Mutating a nanobody against a GntR-family transcriptional regulator

Target, a GntR-family regulator from Lactobacillaceae (possibly a single domain): MTEAKYKKIEAILKQRIIDQTYPLNSLLPKEIELAAEFNTSRPTINHAIHNLVQQGFLEQCKRLGTIVKRNKITQEFTHVIQSYNQEMDDKD

Starting nanobody: QVQLVESGGGLVQAEGSLRLSCLVSGDVSPYAPMGWYRQAPGKQREFVARIYGSGNTHYADSVRGRFTISKDNSKKTLYLQMGSLQPEDTAVYYCRLHSYGSYWGQGTQVTVSS

Co-folded model of the target and the binder:
Amino acid sequence: MTEAKYKKIEAILKQRIIDQTYPLNSLLPKEIELAAEFNTSRPTINHAIHNLVQQGFLEQCKRLGTIVKRNKITQEFTHVIQSYNQEMDDKD
Amino acid sequence: QVQLVESGGGLVQAEGSLRLSCLVSGDVSPYAPMGWYRQAPGKQREFVARIYGSGNTHYADSVRGRFTISKDNSKKTLYLQMGSLQPEDTAVYYCRLHSYGSYWGQGTQVTVSS
Repeated sequence: MTEAKYKKIEAILKQRIIDQTYPLNSLLPKEIELAAEFNTSRPTINHAIHNLVQQGFLEQCKRLGTIVKRNKITQEFTHVIQSYNQEMDDKD
Repeated sequence: QVQLVESGGGLVQAEGSLRLSCLVSGDVSPYAPMGWYRQAPGKQREFVARIYGSGNTHYADSVRGRFTISKDNSKKTLYLQMGSLQPEDTAVYYCRLHSYGSYWGQGTQVTVSS
């Protein structure tokens, strides 16, 4: 099954938030920079960011940009995810 | 395919300096974050420094003020300038690239003698 490109980018950005590659309360790179990084369009990046905003990981602030607001998955879902990702998520 | 090759490690006396290099091969965006990690024997790999596509940097508290991360996009090379080295800095140092996946180099040994 082919996953939509924004879904893959969403997952990558989410992982970077969780592993503190983008620290809590820091600014995410600008959408144009992310578009260049992933070799994709700004609407595709915007879609991924919007999903992360709706999930509570990011907040878009007009004057400041996009801020990391949360870097943890809710407790009711974390035990299964942690068992699959723990070895990859131990560090920053 | 992406490959990272570290170099510049070696034996140095305490208070000495070393410069590590990480050569990136493959088609990689200059905007992808890159960093250095280290692993001492019997310990978990730990974060040392990171540089973002913007040029902003972040350092572990233990190396802040002593180490400087930088990169040269034209040479596809990430650097770690290490000063005021202490025996506790002895480790294998790994280069990391954040692309679609997370890529690691094979590591370079840094040994600081007292």

The site on the target combines helix residues Ile12, Arg16, Asp19, Glu33, Ala36 and Glu37 with loop residues Gln20 to Pro23. The nanobody initially meets the Glu37 side with CDR1, Thr21 with all three CDR loops, and Ile12, Arg16 and Asp19 with CDR3. Numbering is sequential along each chain, with no antibody scheme.

Every structure and binding effect here is computed, not measured. Each round mutates the template, the best design so far, which is replaced only by a variant predicted to bind better.

1. What happens with Y52E in CDR2 and Y100A in CDR3? Result: The variant is predicted to bind worse. In the template, Tyr52 hydrogen-bonds to the backbone of target Thr21 and packs against Thr21 and Tyr22. Tyr100 lies against target Lys8, Ile12 and Phe38, bonding to the Phe38 backbone. Losing both rings plausibly costs packing, but the variant has no reliable pose to confirm this.

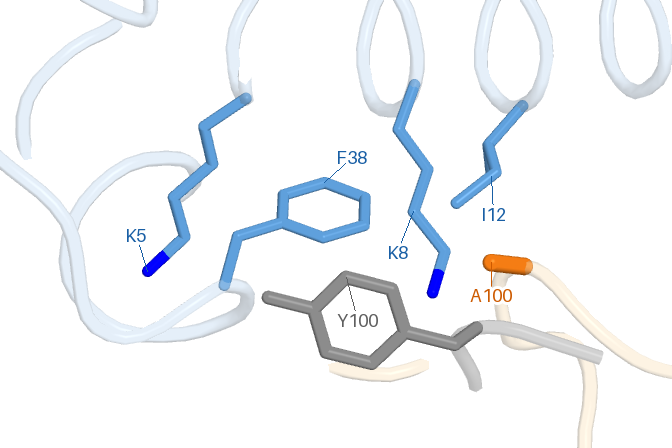
Y100A, laid onto the template's pose, near target Lys5, Lys8, Ile12 and Phe38, with the old side chain gray, the new one orange and target residues blue. The close-ups each come from a single predicted structure, whose polar contacts are dashed; the discussion ignores those that don't recur across predictions.

2. How does the nanobody respond to Y31R in CDR1 with H58N in CDR2? Result: Predicted binding is improved, and this becomes the template. Arg31 packs against target Ala36 and Glu37, as the tyrosine did. Its positive charge may suit this acidic patch, although no salt bridge appears. Asn58 grazes target Pro23, where histidine had no steady contact, and binder His98 gains packing on target Arg16. Either mutation could be responsible.

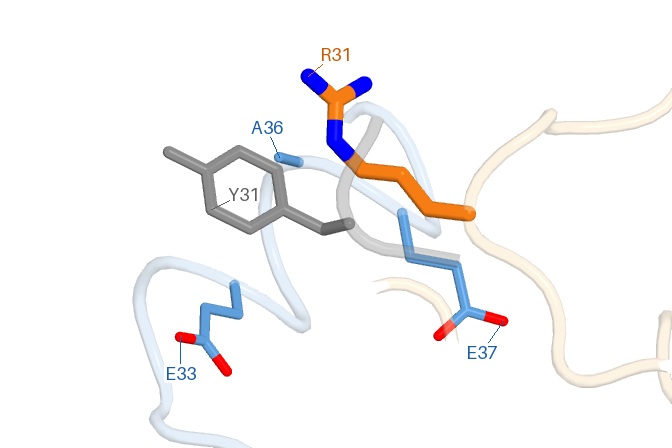
Y31R beside target Glu33, Ala36 and Glu37.

3. What follows from R31N in CDR1 and R96D in CDR3? Result: Predicted binding is reduced. Arg31 lay against target Ala36 and Glu37, and Arg96 formed a salt bridge with target Asp19. Asparagine has less reach, and aspartate could repel Asp19. These are inferences, since the variant cannot be placed with confidence.

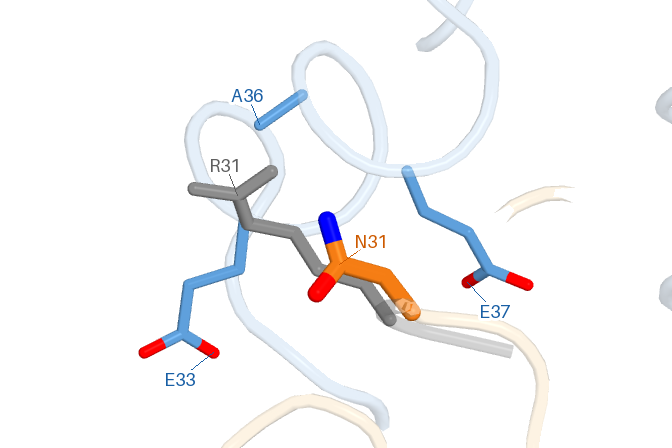
R31N beside target Glu33, Ala36 and Glu37.

4. What do P33T in CDR1 and Y52F in CDR2 do? Result: This pair is predicted to bind far worse, and its pose is uncertain. Pro33 rested on target Arg16 and Thr21, and threonine lacks its rigid ring. Phenylalanine keeps the ring of Tyr52 but has no hydroxyl to offer the Thr21 backbone. Both look like chemically modest changes, but both fall on the same patch.

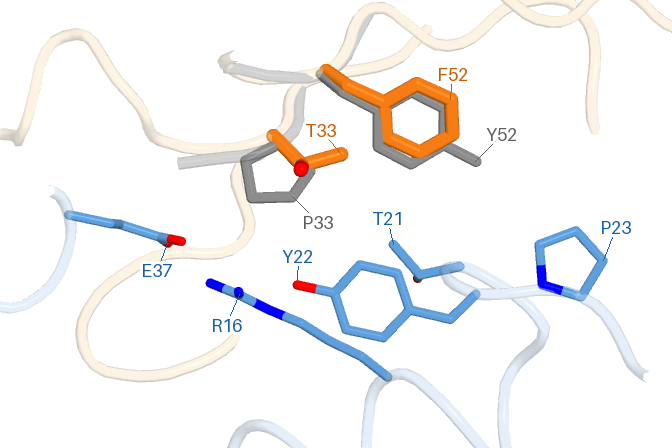
P33T and Y52F, laid onto the template's pose, with target Arg16, Thr21, Tyr22, Pro23 and Glu37.

5. Suppose CDR1 takes A32V and CDR2 takes Y52L? Result: The design is predicted to bind worse. Ala32 only brushed target Arg16 and Glu37, and branched valine may crowd its loop. Leucine, like glutamate and phenylalanine, cannot reproduce Tyr52's combination of ring and hydroxyl against target Thr21 and Tyr22. No dependable pose is available to test either idea.

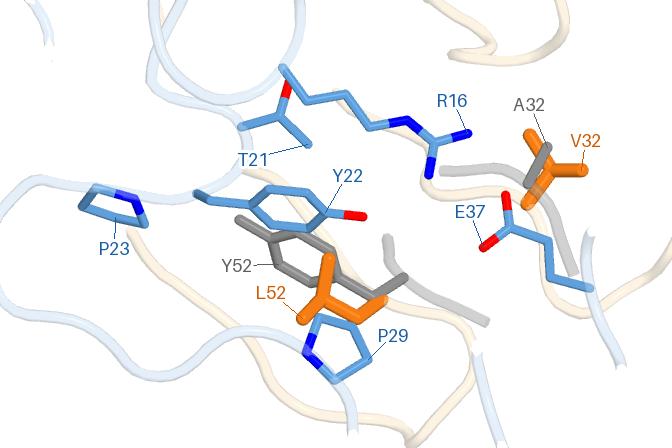
Y52L and A32V with target Arg16, Thr21, Tyr22, Pro23, Pro29 and Glu37.

6. What is the effect of S29A in CDR1 and S99A in CDR3? Result: Predicted binding is reduced, with no clear pose. In this template, Ser29 packs on target Glu37 and hydrogen-bonds to its backbone, while Ser99 just reaches target Ile12 and Arg16. Alanine removes each hydroxyl, and the bond to Glu37 is the more obvious possible casualty.

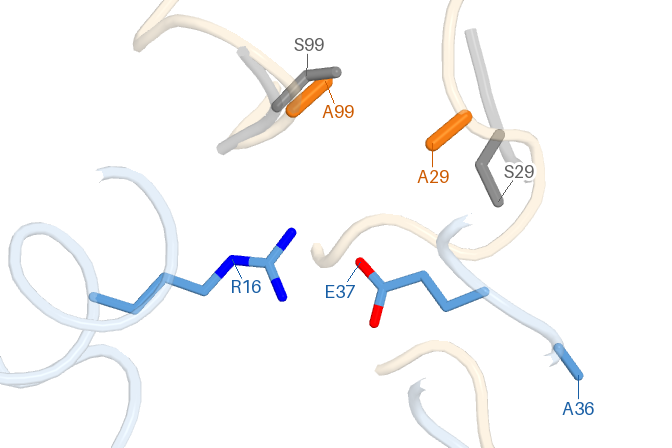
S29A and S99A with target Arg16, Ala36 and Glu37.

7. And S29A with R31N, both in CDR1? Result: The variant is predicted to bind worse. Ser29 and Arg31 both met target Glu37, so removing the hydroxyl of one and the length and charge of the other may loosen CDR1's hold on that helix. The new contacts cannot be resolved.

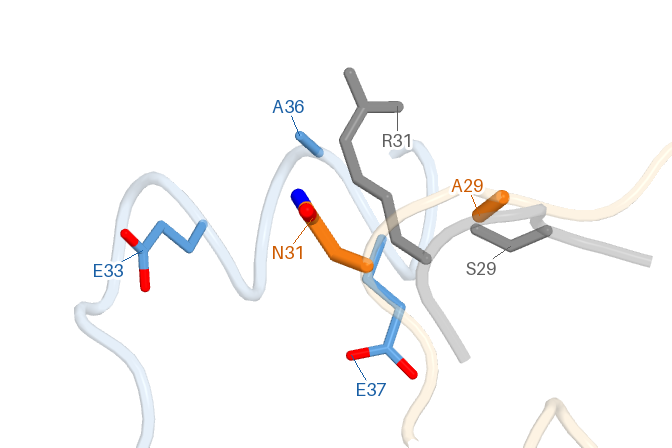
R31N and S29A with target Glu33, Ala36 and Glu37.

8. How does CDR2 fare with R50F and N58H? Result: Predicted binding is sharply reduced, and no trustworthy pose emerges. Arg50 packed against target Thr21, where a rigid, nonpolar ring may fit less well than a flexible, polar chain. Restoring His58 replaces an asparagine that only skimmed target Pro23. The contacts point more toward position 50, without isolating it.

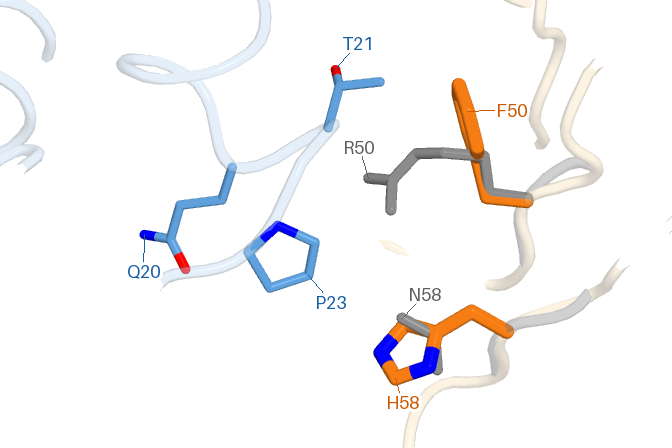
R50F and N58H, laid onto the template's pose, with target Gln20, Thr21 and Pro23.

9. What about R50L in CDR2 with H98K in CDR3? Result: This design is predicted to bind much worse and has no settled pose. His98 packed on target Arg16 and Thr21, hydrogen-bonding to Thr21 and, through its own backbone, to Arg16. Lysine drops the ring and may bring positive charge close to Arg16. Leucine, like phenylalanine, removes Arg50's polar tip from beside Thr21.

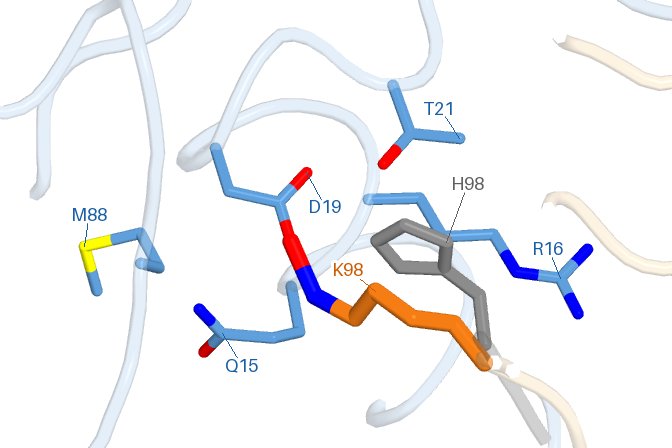
H98K with target Gln15, Arg16, Asp19, Thr21 and Met88.

10. What comes of R31S in CDR1 and G101H in CDR3? Result: A large reduction in binding is predicted. Serine is probably too short to cover target Ala36 and Glu37 as Arg31 did. Gly101 had no steady target contact, but glycine allows backbone turns that histidine may resist. Without a credible pose, both explanations remain tentative.

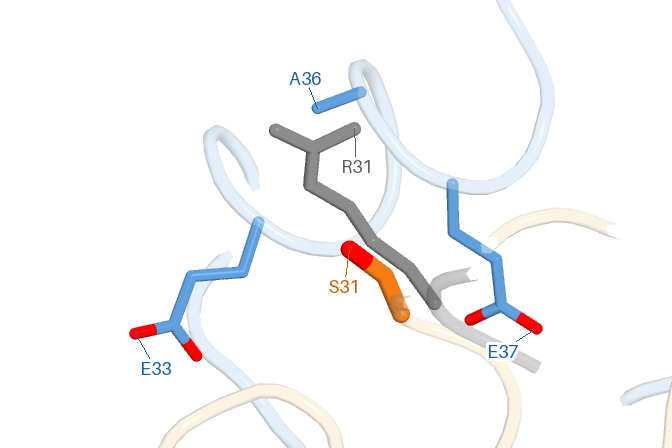
R31S beside target Glu33, Ala36 and Glu37.

11. How do A32K in CDR1 and R96I in CDR3 affect the design? Result: It is predicted to bind far worse, with its position on the target uncertain. Lysine puts a long, charged chain where Ala32 lightly touched target Arg16 and Glu37. Isoleucine cannot keep Arg96's salt bridge to target Asp19, though the pairing leaves open how much that matters.

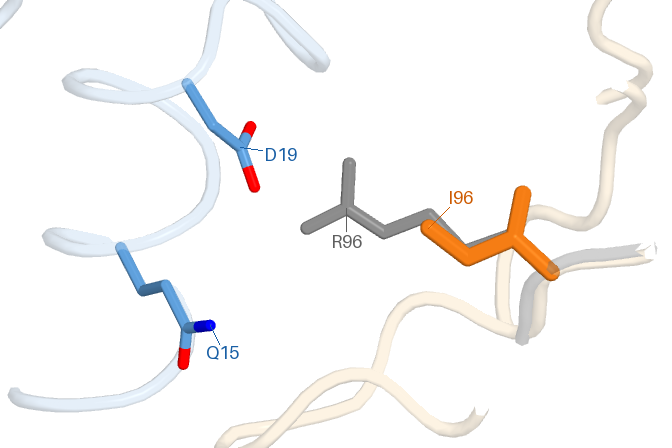
R96I, laid onto the template's pose, with target Gln15 and Asp19.

12. What happens when CDR3 takes Y100D and S102T? Result: Predicted binding is greatly improved, and both mutations enter the template. Tyr100 packed on target Ile12, which Asp100 only grazes. Thr102 brushes target Asp19, where serine had no steady contact. The pose shifts: the backbone of binder Ser99 gains a hydrogen bond to target Arg16, while His98 stops packing on that residue. The gain may come from this reseating, or from an acid near the target's basic residues, since the new side chains touch little.

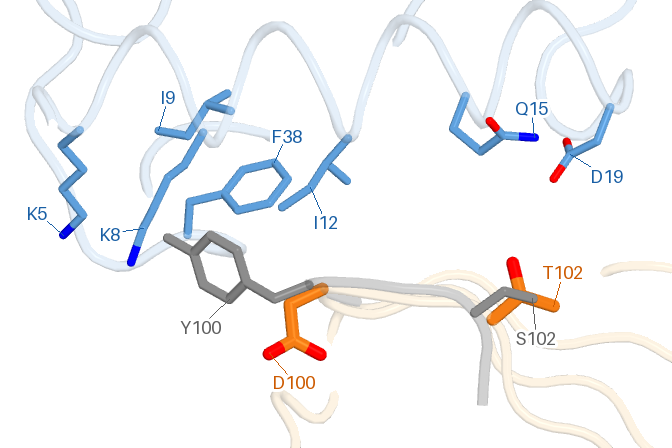
Y100D and S102T with target Lys5, Lys8, Ile9, Ile12, Gln15, Asp19 and Phe38.

13. What do R31Y in CDR1 and D100A in CDR3 bring? Result: The variant is predicted to bind far worse. Tyr31 still packs on target Glu37 but lacks arginine's contact with Ala36. Ala100 grazes target Ile12 just as aspartate did. Such small contact changes hardly explain the drop, so the two lost charges may matter.

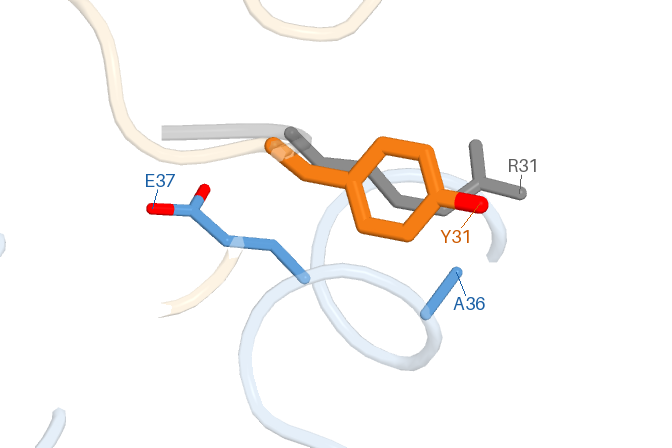
R31Y beside target Ala36 and Glu37.

14. Where do A32L in CDR1 and D100Y in CDR3 lead? Result: Predicted binding is greatly reduced, and the pose becomes unreliable. Ala32 made only slight contact with target Glu37, and leucine, like valine and lysine, may be too large for the loop. Restoring Tyr100 near target Ile12 removes the acid and may undo the seating reached in round 12.

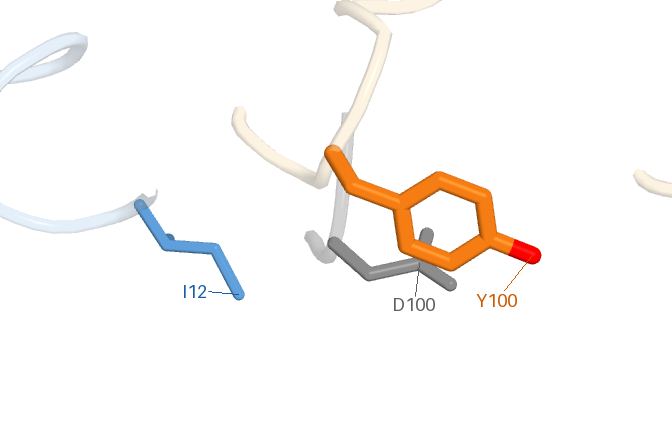
D100Y, laid onto the template's pose, beside target Ile12.

15. What is the outcome of R96S and T102I in CDR3? Result: The design is predicted to bind better and takes over as the template. Ser96 has no steady target contact, so the salt bridge to target Asp19 is gone. Ile102 packs against Asp19, which threonine only brushed, and Asp100 now packs on target Ile12. The bridge is dispensable here, perhaps because the larger hydrophobic side chain compensates. It follows that its loss need not explain rounds 3 and 11.

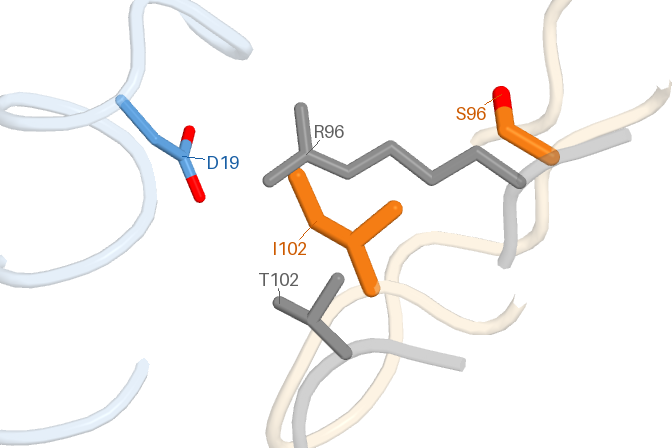
T102I and R96S beside target Asp19.

16. How does R31Y in CDR1 combine with I102S in CDR3? Result: The pair is predicted to bind much worse, and no convincing pose is found. Both are returns to starting residues. Tyrosine removes Arg31's charge from beside target Ala36 and Glu37, while serine probably cannot reach target Asp19 as Ile102 did. With Arg96 already gone, Asp19 may be left without a partner.

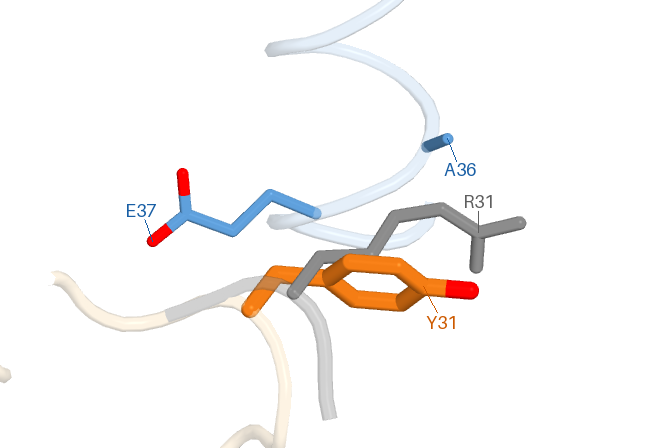
R31Y beside target Ala36 and Glu37.

17. What follows P33R in CDR1 and S54G in CDR2? Result: Predicted binding is severely reduced. Pro33 packed on target Arg16 and Thr21, and arginine, like threonine, gives up its rigidity while also risking repulsion from Arg16. Glycine removes the Ser54 side chain that skimmed target Glu33. The variant's own pose is too doubtful to interpret.

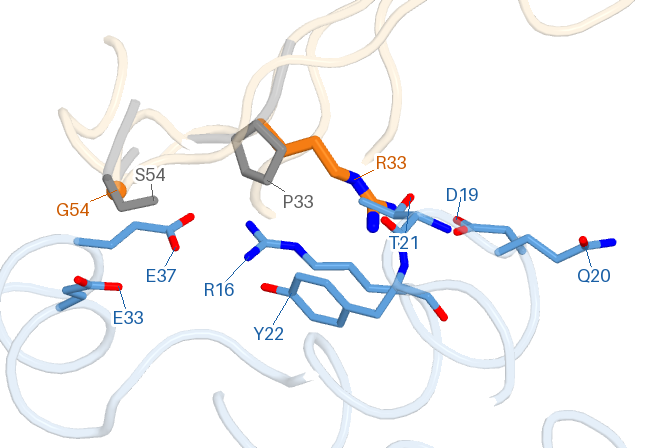
P33R and S54G, laid onto the template's pose, with target Arg16, Asp19, Gln20, Thr21, Tyr22, Glu33 and Glu37.

18. What do A32P in CDR1 and I102F in CDR3 do? Result: The variant is predicted to bind far worse. Pro32 grazes target Glu37 as alanine did, but Phe102 trades firm packing on target Asp19 for glancing contact with Gln15, Asp19 and Thr21. The pose shifts, and Ser29 loses its bond to the Glu37 backbone while Arg31 leaves Ala36 and Glu37. Binder Pro30 gains packing on Glu37, and His98 gains packing and a hydrogen bond with target Arg16, evidently without compensating. A constrained loop or an oversized ring could each cause the shift.

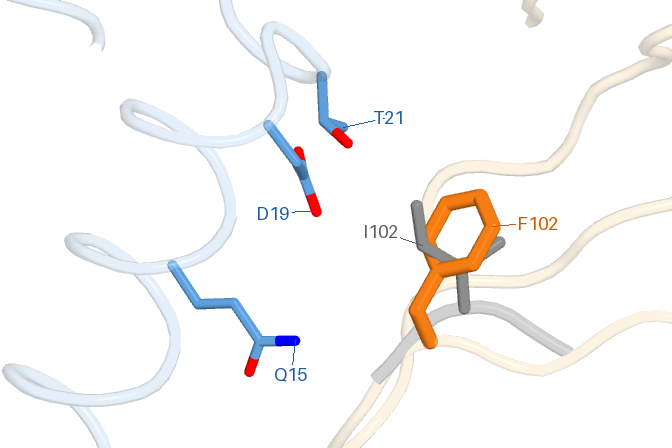
I102F with target Gln15, Asp19 and Thr21.

The best design is the template from round 15, carrying Y31R, H58N, R96S, Y100D and S102I. It is predicted to bind far better than the starting nanobody, with moderate confidence in the modelled interface.

Final nanobody: QVQLVESGGGLVQAEGSLRLSCLVSGDVSPRAPMGWYRQAPGKQREFVARIYGSGNTNYADSVRGRFTISKDNSKKTLYLQMGSLQPEDTAVYYCSLHSDGIYWGQGTQVTVSS

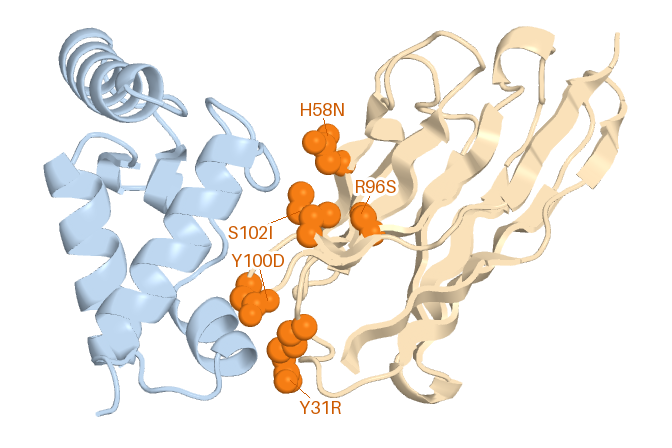
The whole final complex, with the target pale blue, the nanobody pale orange and side chains that differ from the start as orange spheres.

What does this target want from a binder? Mutations always came in pairs, so preferences at single positions are inferences. Around target Thr21, the predictions favor a rigid Pro33 and polar residues that both pack and hydrogen-bond: Arg50 and Tyr52 bond to the Thr21 backbone, and His98 also bonds to Thr21. Target Arg16 is met by the backbones of His98 and Ser99. At target Ala36 and Glu37, they favor a small hydroxyl-bearing residue at binder position 29 and a long, positive one at 31. In CDR3, they favor a short acid at 100 beside target Ile12, and a medium-sized aliphatic residue at 102 against target Asp19, accompanied by serine at 96.

The predictions argue against enlarging Ala32, replacing Pro33 or Tyr52, making position 50 hydrophobic, shortening Arg31, and placing aromatic rings at 100 or 102. They favor keeping the CDR1 and Thr21 contacts intact while CDR3 is adjusted, even at the cost of a salt bridge.